Substitutions in an antibody against Sm D3

The target is small nuclear ribonucleoprotein Sm D3 from Stramenopiles: TVGVPISLLHEGEGRTVTVELKNGEVYRGHLAESEDSMNCQLSDVVLTQRDGQKAKLELVYVRGSQIKLVILPDILKNSPLLGKV

The starting design is an antibody Fv with a heavy and a light chain: VH: QVQLQQSGPRLVRPSQTLSLTCAISGDSVTADYVRWSWIRQSPSRGLEWLGRTEYGEEWFNDYAVSVKSRITVNPDTSRNQFTLQLNSVTPEDTALYYCARSIYYEDGERRSYFDYWGQGTLVTVSS VL: QSALTQPASVSGSPGQSITISCTGTSSDIGGFNMVNWYQQHPDKAPKVLLYEVSKRPSGVSSRFSGSKSGNTASLTISGLQAEDQADYHCSSPSVRLGRVFGGGTKLTVL

A model of the two together, with the target as the first chain:
Amino acid sequence: TVGVPISLLHEGEGRTVTVELKNGEVYRGHLAESEDSMNCQLSDVVLTQRDGQKAKLELVYVRGSQIKLVILPDILKNSPLLGKV
Amino acid sequence: QVQLQQSGPRLVRPSQTLSLTCAISGDSVTADYVRWSWIRQSPSRGLEWLGRTEYGEEWFNDYAVSVKSRITVNPDTSRNQFTLQLNSVTPEDTALYYCARSIYYEDGERRSYFDYWGQGTLVTVSS
Amino acid sequence: QSALTQPASVSGSPGQSITISCTGTSSDIGGFNMVNWYQQHPDKAPKVLLYEVSKRPSGVSSRFSGSKSGNTASLTISGLQAEDQADYHCSSPSVRLGRVFGGGTKLTVL
């Protein structure tokens, strides 16, 4: 997976993404909206906590400053936005 | 056709536990992408979502902050139903209680609205 | 206290258009396009009219439309009919609170 510039994150809107936070929590869900600051609005989310326990949340807002890694669908690897500066 | 049939007592004394049951026909409590919720309605508060249970490889629950310390929603797969338990009730818990179903993913489309409701159970909390 | 604010009542005459507002915060309506609208006639359970702000389930009249701007969602009923006299409720998921509803709006058709 390539690093995620802001424009590529916006192309993930409408798709299932995985967001790993700096605190070790992992959120997998539908990316409803994303902001240029990398803040993400996720729906229908499975949260995996640091200890492996899981929760299902209807709606989660994740602040970009807390994000360590975003994993996007493989289909986006060929996005024309990957080459942009 | 999905039907939700509610049962439970109509009168509960303060400090006791309110318990209601929602029996499901035409669907399974373990159905994929389905949430099973309890919602109540009172003149002073309108509609109020209380919580839900849903199945996805294991059981998951989510509860409204306002009742989170007192509420449990439990599925019962053998009877194809789910229950509400609300502990330590007060007269402010007097309301018309509904169970309801929502599907959040169907036929490649996301939606999340309550499409089937039980008939409603008016529960009075009084001495 | 309802988490979403709706007017308590609205009235209109047959044939007119009316709009019912639903105001929340960035944690619910403002942050997500997941507002639902429900119609409720007396002694009946609510019935969904709109989901995801503006989408209509099969069987719901095109006279019902929805929109959102900032933290406020709107339900518009055009060509008002006597049968539209009912209570109307908005709903949204909330990051802080779970799923929330407005206090409801009683629509009277004069």

The site lies on target strands and two loop residues, Asp44 and Glu58. The heavy chain faces a largely charged patch formed by these acids, His30, Lys54 and Lys56. The light chain also reaches target Glu58, and covers Gln41, Leu59 and Tyr61.

Residues are numbered sequentially along each chain, without an antibody numbering scheme. Each variant is made from the best design so far, called the parent. All structures and outcomes here are predictions from a structural model, unverified by experiment.

1. Problem: What happens on changing heavy arginine 52 to glutamine in CDR-H2 and light asparagine 33 to serine in CDR-L1? Solution: The variant is predicted to bind worse, and the parent stays. Heavy Arg52 hydrogen bonds to the backbone of target Lys56, while light Asn33 has no lasting contact. The model cannot place the variant reliably, so blaming the shorter, uncharged glutamine is only an inference.

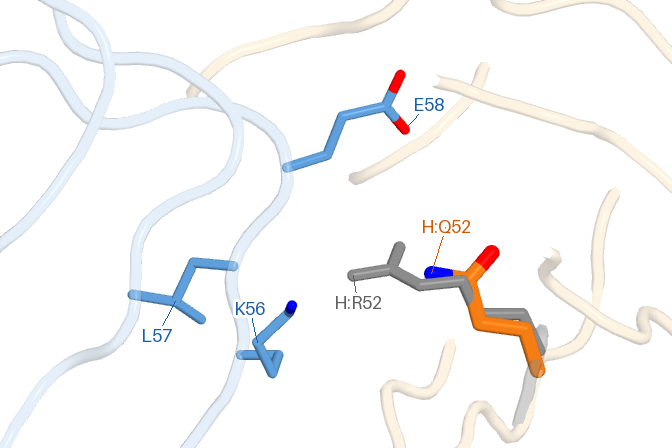
Heavy arginine 52 to glutamine, with the old side chain gray, the new one orange, and target Lys56, Leu57 and Glu58 blue. Only one of the repeated predictions is pictured each time, with dashes for its possible hydrogen bonds; the text counts only contacts that most of the models share.

2. Problem: How does the design respond to heavy serine 112 to tyrosine in CDR-H3, with light valine 95 to methionine in CDR-L3? Solution: Predicted binding is about the same, and neither substitution is kept. Heavy Ser112 hydrogen bonds to target Glu58, whereas tyrosine bonds to Ser43 and Asp44 and rests against them and Glu58. Light Met95 touches target Tyr61, as valine does. The extra contacts bring no evident net gain.

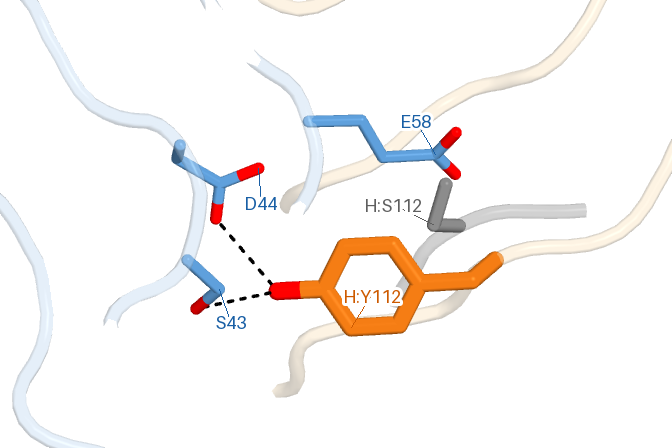
Heavy serine 112 to tyrosine, beside target Ser43, Asp44 and Glu58.

3. Problem: What follows from heavy phenylalanine 60 to aspartate in CDR-H2 and heavy tyrosine 104 to histidine in CDR-H3? Solution: The calculation disfavors the pair, and it is dropped. In the parent, heavy Phe60 lies across target Lys54, Ala55 and Lys56, while heavy Tyr104 leans on Asp44 and hydrogen bonds to Lys56. The variant's position is uncertain. Aspartate might seem suited to lysines, but their long carbon stems also offer a surface for a ring.

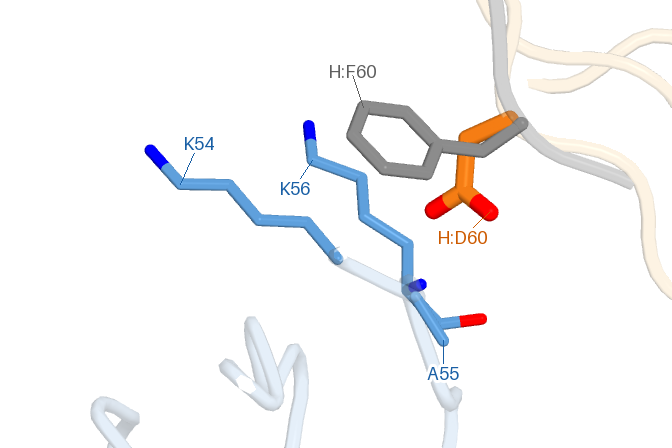
Heavy phenylalanine 60 to aspartate, laid onto the parent's pose, with target Lys54, Ala55 and Lys56.

4. Problem: What is the effect of heavy arginine 110 to tyrosine in CDR-H3, together with light phenylalanine 32 to leucine in CDR-L1? Solution: By the model, this variant is less likely to bind, so the parent remains. Heavy Arg110 hydrogen bonds to target His30 and forms a salt bridge with Asp44; light Phe32 sits against target Gln41 and Leu59. No dependable arrangement emerges for the variant. The lost charge, the smaller light-chain residue or both may be responsible.

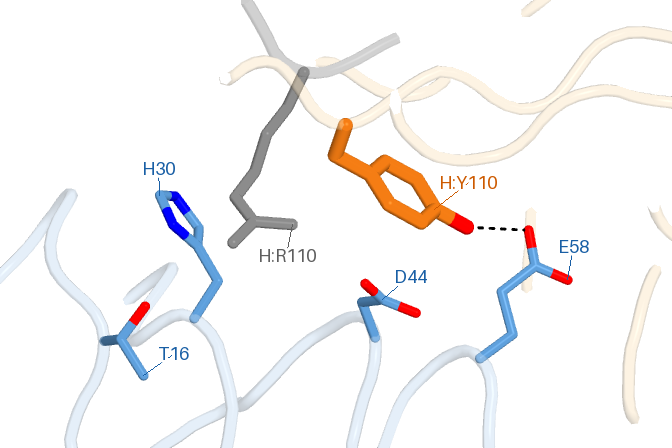
Heavy arginine 110 to tyrosine, near target Thr16, His30, Asp44 and Glu58.

5. Problem: How does heavy phenylalanine 60 to isoleucine fare alongside light arginine 99 to leucine in CDR-L3? Solution: The combination is predicted to impair binding and is set aside. It removes the ring lying along target Lys54 to Lys56, and leucine cannot reproduce the salt bridge from light Arg99 to target Glu58. The new contacts are unresolved, and the two losses cannot be weighed separately.

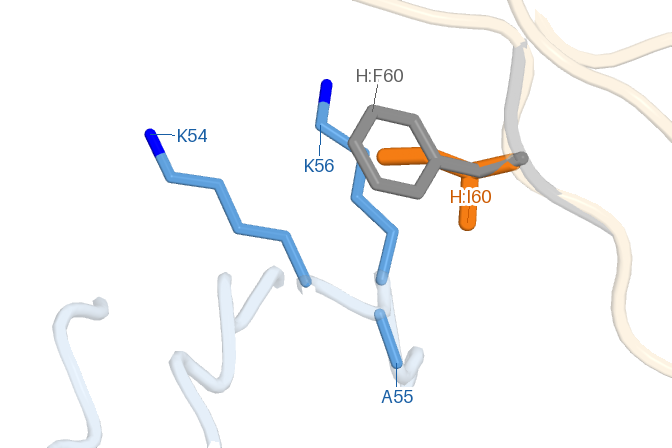
Heavy phenylalanine 60 to isoleucine, laid onto the parent's pose, with target Lys54, Ala55 and Lys56.

6. Problem: What comes of heavy glycine 56 to aspartate in CDR-H2 and light glycine 31 to valine in CDR-L1? Solution: This variant is predicted to bind far better and becomes the parent. Heavy Gly56 only grazes target Lys56, whereas aspartate forms a salt bridge with it. Light Val31 retains glycine's backbone hydrogen bond to target Gln41. Closer engagement of the lysine plausibly helps, and replacing flexible glycines may steady the loops, but neither substitution can be credited alone.

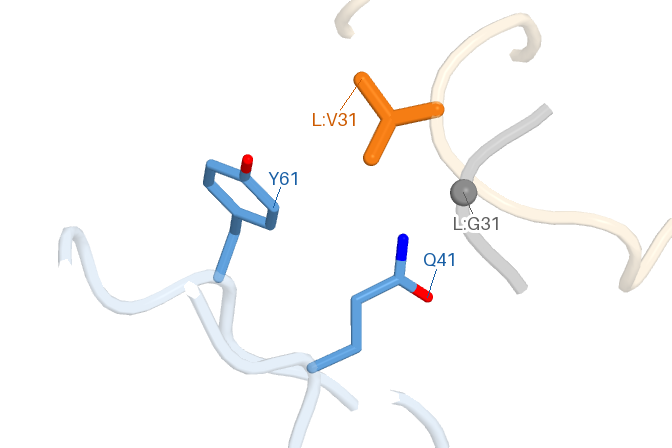
Light glycine 31 to valine, with target Gln41 and Tyr61.

7. Problem: What does heavy phenylalanine 60 to methionine do by itself? Solution: It is predicted to be very harmful, so phenylalanine stays. In this parent the ring touches target Val46 as well as Lys54, Ala55 and Lys56. With methionine, the model finds no convincing fit. Since methionine is also hydrophobic, the broad, rigid shape of the ring probably matters, consistent with the aspartate and isoleucine variants.

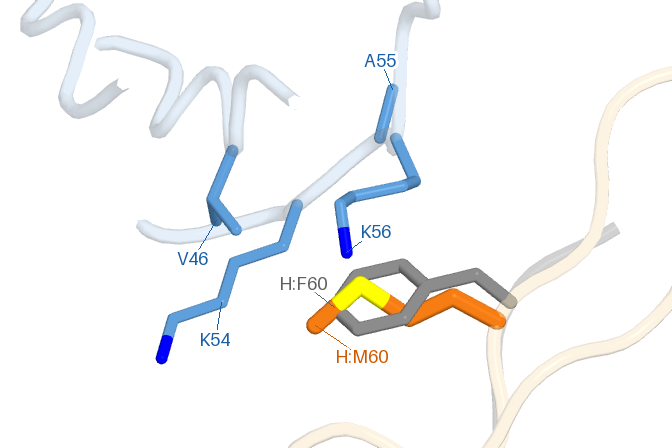
Heavy phenylalanine 60 to methionine, beside target Val46, Lys54, Ala55 and Lys56.

8. Problem: How does the model judge heavy tyrosine 104 to glutamate? Solution: The substitution is strongly disfavored by the calculation and is discarded. Tyrosine rests on target Asp44 and hydrogen bonds to Lys56. Glutamate could in principle pair with the lysine, but it removes the ring and would bring negative charge near Asp44. This explanation is tentative, because the variant has no trustworthy modelled placement.

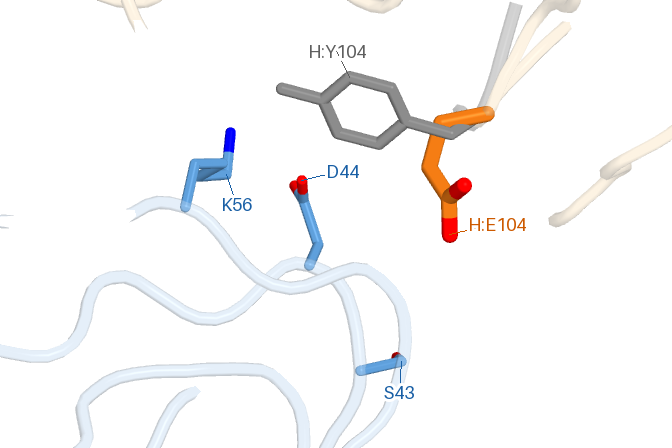
Heavy tyrosine 104 to glutamate, with target Ser43, Asp44 and Lys56.

9. Problem: What results from light proline 93 to tyrosine in CDR-L3? Solution: It is predicted to improve binding, giving a new parent. Before the change, light Pro93 touches only target Leu59; tyrosine lies against both Leu59 and Glu58. The gain belongs to this single substitution, probably because the larger ring covers more of the target surface.

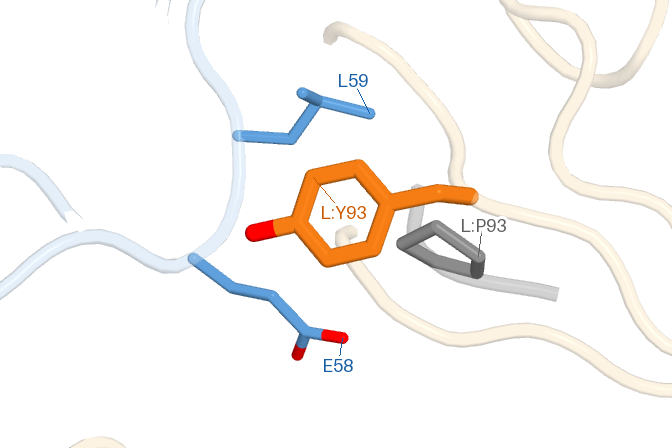
Light proline 93 to tyrosine, beside target Glu58 and Leu59.

10. Problem: What happens with heavy aspartate 107 to lysine in CDR-H3 and light phenylalanine 32 to asparagine? Solution: The pair is predicted to bind worse and is not kept. Heavy residue 107 makes no persistent contact in either form. Light Phe32 now spans target Gln41, Leu59, Val60 and Tyr61, while the small, polar asparagine reaches only Leu59. That lost coverage is the likelier cause, despite a new contact between heavy Arg52 and target Glu58.

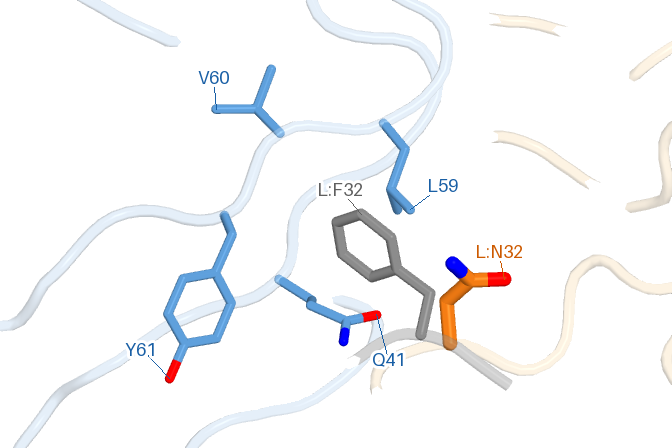
Light phenylalanine 32 to asparagine, with target Gln41, Leu59, Val60 and Tyr61.

11. Problem: What is the consequence of heavy arginine 110 to glutamate? Solution: Binding becomes less likely, by the model, and arginine is retained. Its hydrogen bond and packing with target His30 disappear, as does its salt bridge with Asp44. Glutamate instead puts a negative charge close to Asp44, which suggests that attraction has turned into repulsion.

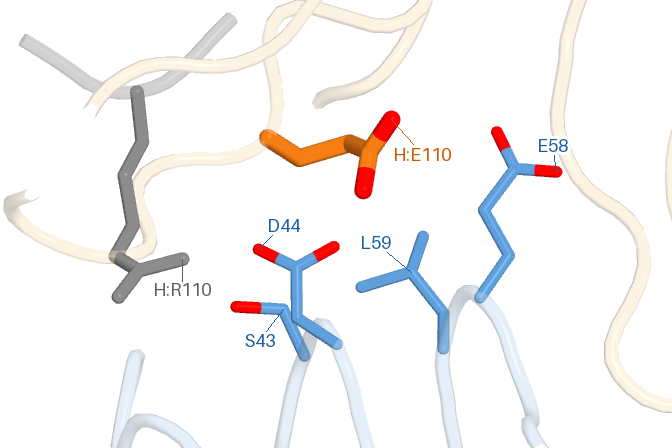
Heavy arginine 110 to glutamate, with the parent laid onto the new pose, near target Ser43, Asp44, Glu58 and Leu59.

12. Problem: How does light valine 31 to phenylalanine affect the design? Solution: It is predicted to be harmless but offers no clear gain, so valine stays. Both side chains contact target Tyr61. The variant loses the backbone hydrogen bond to target Gln41, and neighboring light Phe32 loses touch with target Val60. Those contacts may be dispensable, or the larger ring may compensate.

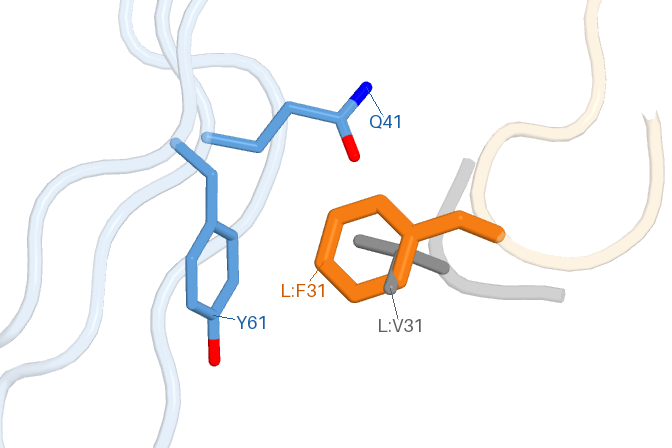
Light valine 31 to phenylalanine, beside target Gln41 and Tyr61.

13. Problem: What follows when heavy serine 112 to arginine accompanies light phenylalanine 32 to asparagine? Solution: The calculation disfavors this variant, leaving the parent unchanged. Heavy Arg112 trades serine's hydrogen bond with target Glu58 for one with Ser43 and a salt bridge with Asp44. Elsewhere, heavy Glu58 pairs with target Lys54, while heavy Arg35 comes near the similarly charged target Lys56. Light Asn32 again touches only target Leu59, making it the shared suspect with variant 10, though it is not tested alone.

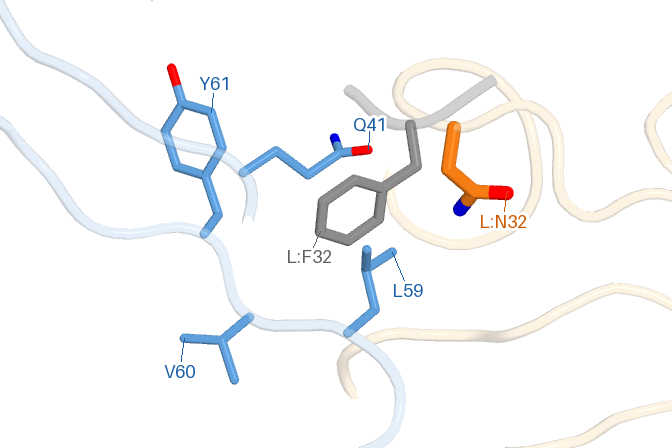
Light phenylalanine 32 to asparagine in this variant, near target Gln41, Leu59, Val60 and Tyr61.

14. Problem: What does heavy arginine 35 to lysine in CDR-H1 do? Solution: It is predicted to impair binding and is dropped. Arginine bridges target Asp44 and Glu58; lysine holds only Asp44 and sits near positive Lys56. Heavy Tyr104 loses its hydrogen bond to target Lys56, heavy Arg110 loses its bonds to target His30 and Asp44, and heavy Glu54 approaches the like charge of Asp44. Arginine's forked tip appears to organize a network that charge alone cannot maintain.

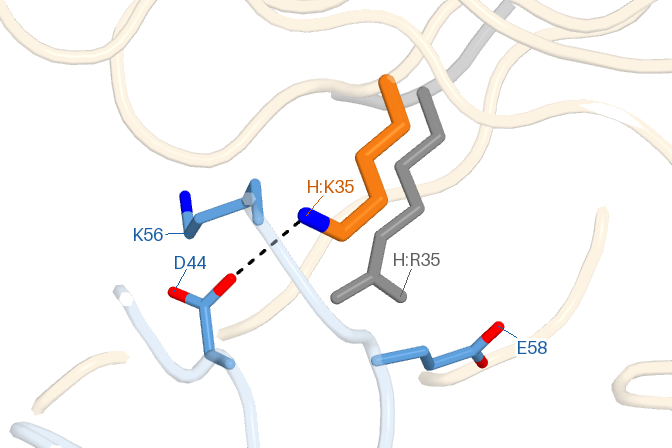
Heavy arginine 35 to lysine, with target Asp44, Lys56 and Glu58.

15. Problem: How do heavy tyrosine 104 to phenylalanine and light tyrosine 93 to arginine fare together? Solution: The variant is predicted to bind far worse, and both tyrosines stay. Phenylalanine lacks the hydroxyl for bonding to target Lys56, and arginine replaces the ring lying on target Glu58 and Leu59. The model settles on no reliable complex, and either change could be the cause.

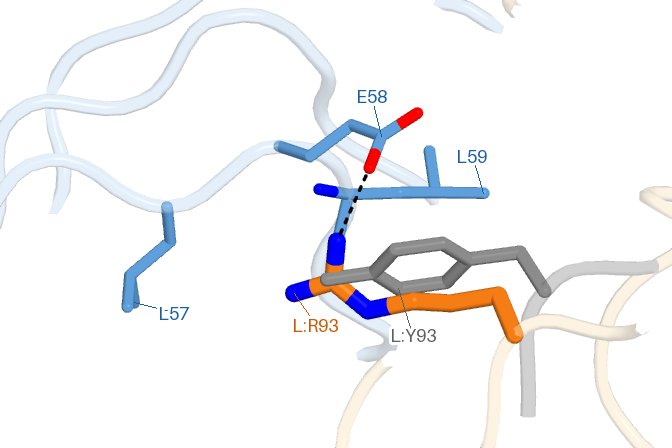
Light tyrosine 93 to arginine, beside target Leu57, Glu58 and Leu59.

16. Problem: What comes of heavy aspartate 56 to tyrosine with heavy serine 112 to histidine? Solution: The pair is favored by the calculation and is carried forward. Heavy Tyr56 exchanges the salt bridge with target Lys56 for packing against Val46 and Lys56. Heavy His112 gives up serine's hydrogen bond to target Glu58, bonds to Asp44 and lies against both acids. Heavy Arg35 loses its salt bridge with target Glu58 and nears positive Lys56. The added packing may outweigh these costs, but each substitution's share is unknown.

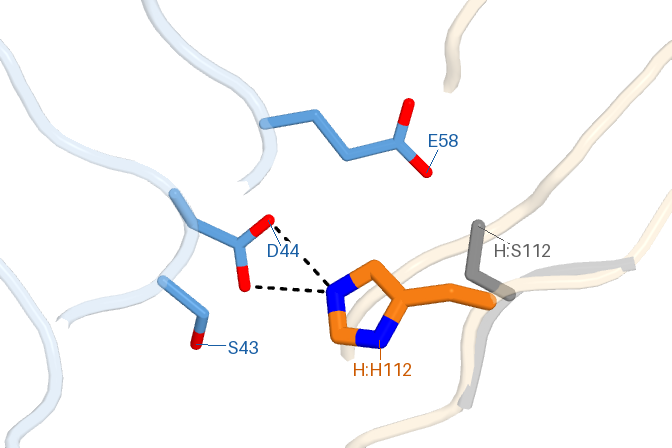
Heavy serine 112 to histidine, with target Ser43, Asp44 and Glu58.

The best design overall is variant 16, which is predicted to bind far better than the start. It carries heavy Tyr56 and His112 with light Val31 and Tyr93: VH: QVQLQQSGPRLVRPSQTLSLTCAISGDSVTADYVRWSWIRQSPSRGLEWLGRTEYYEEWFNDYAVSVKSRITVNPDTSRNQFTLQLNSVTPEDTALYYCARSIYYEDGERRHYFDYWGQGTLVTVSS VL: QSALTQPASVSGSPGQSITISCTGTSSDIGVFNMVNWYQQHPDKAPKVLLYEVSKRPSGVSSRFSGSKSGNTASLTISGLQAEDQADYHCSSYSVRLGRVFGGGTKLTVL

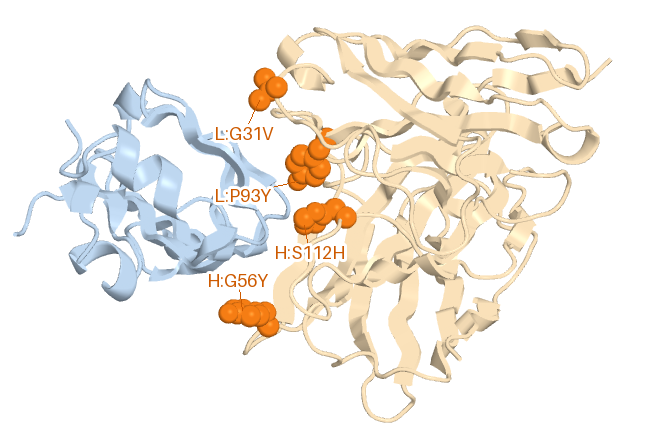
The final complex, with the target pale blue, the binder pale orange and the side chains that differ from the start as orange spheres.

Against this target, the predictions favor arginines around Asp44 and Glu58, supplied by heavy positions 35, 52 and 110 and light position 99. The evidence is most direct for heavy Arg35 and Arg110, since the others are changed only in pairs. Target Lys56 takes a salt bridge from heavy Glu54 and a hydrogen bond from heavy Tyr104.

The predictions also favor aromatic cover for the strands: heavy Phe60 along target Lys54 to Lys56, light Tyr93 on target Glu58 and Leu59, and probably light Phe32 across target Gln41 and Leu59 to Tyr61. Favored combinations include a side chain at heavy 56 that engages target Lys56, histidine at heavy 112, and a hydrophobic residue at light 31, where valine and phenylalanine fare similarly.

By the model, the things to avoid are negative charge near target Asp44 at heavy 104 or 110, and nonaromatic replacements for the interface rings. Even conservative substitutions, such as lysine at heavy 35 or methionine at heavy 60, are predicted to weaken binding, which suggests that this site needs a match in shape as well as in charge and hydrophobicity.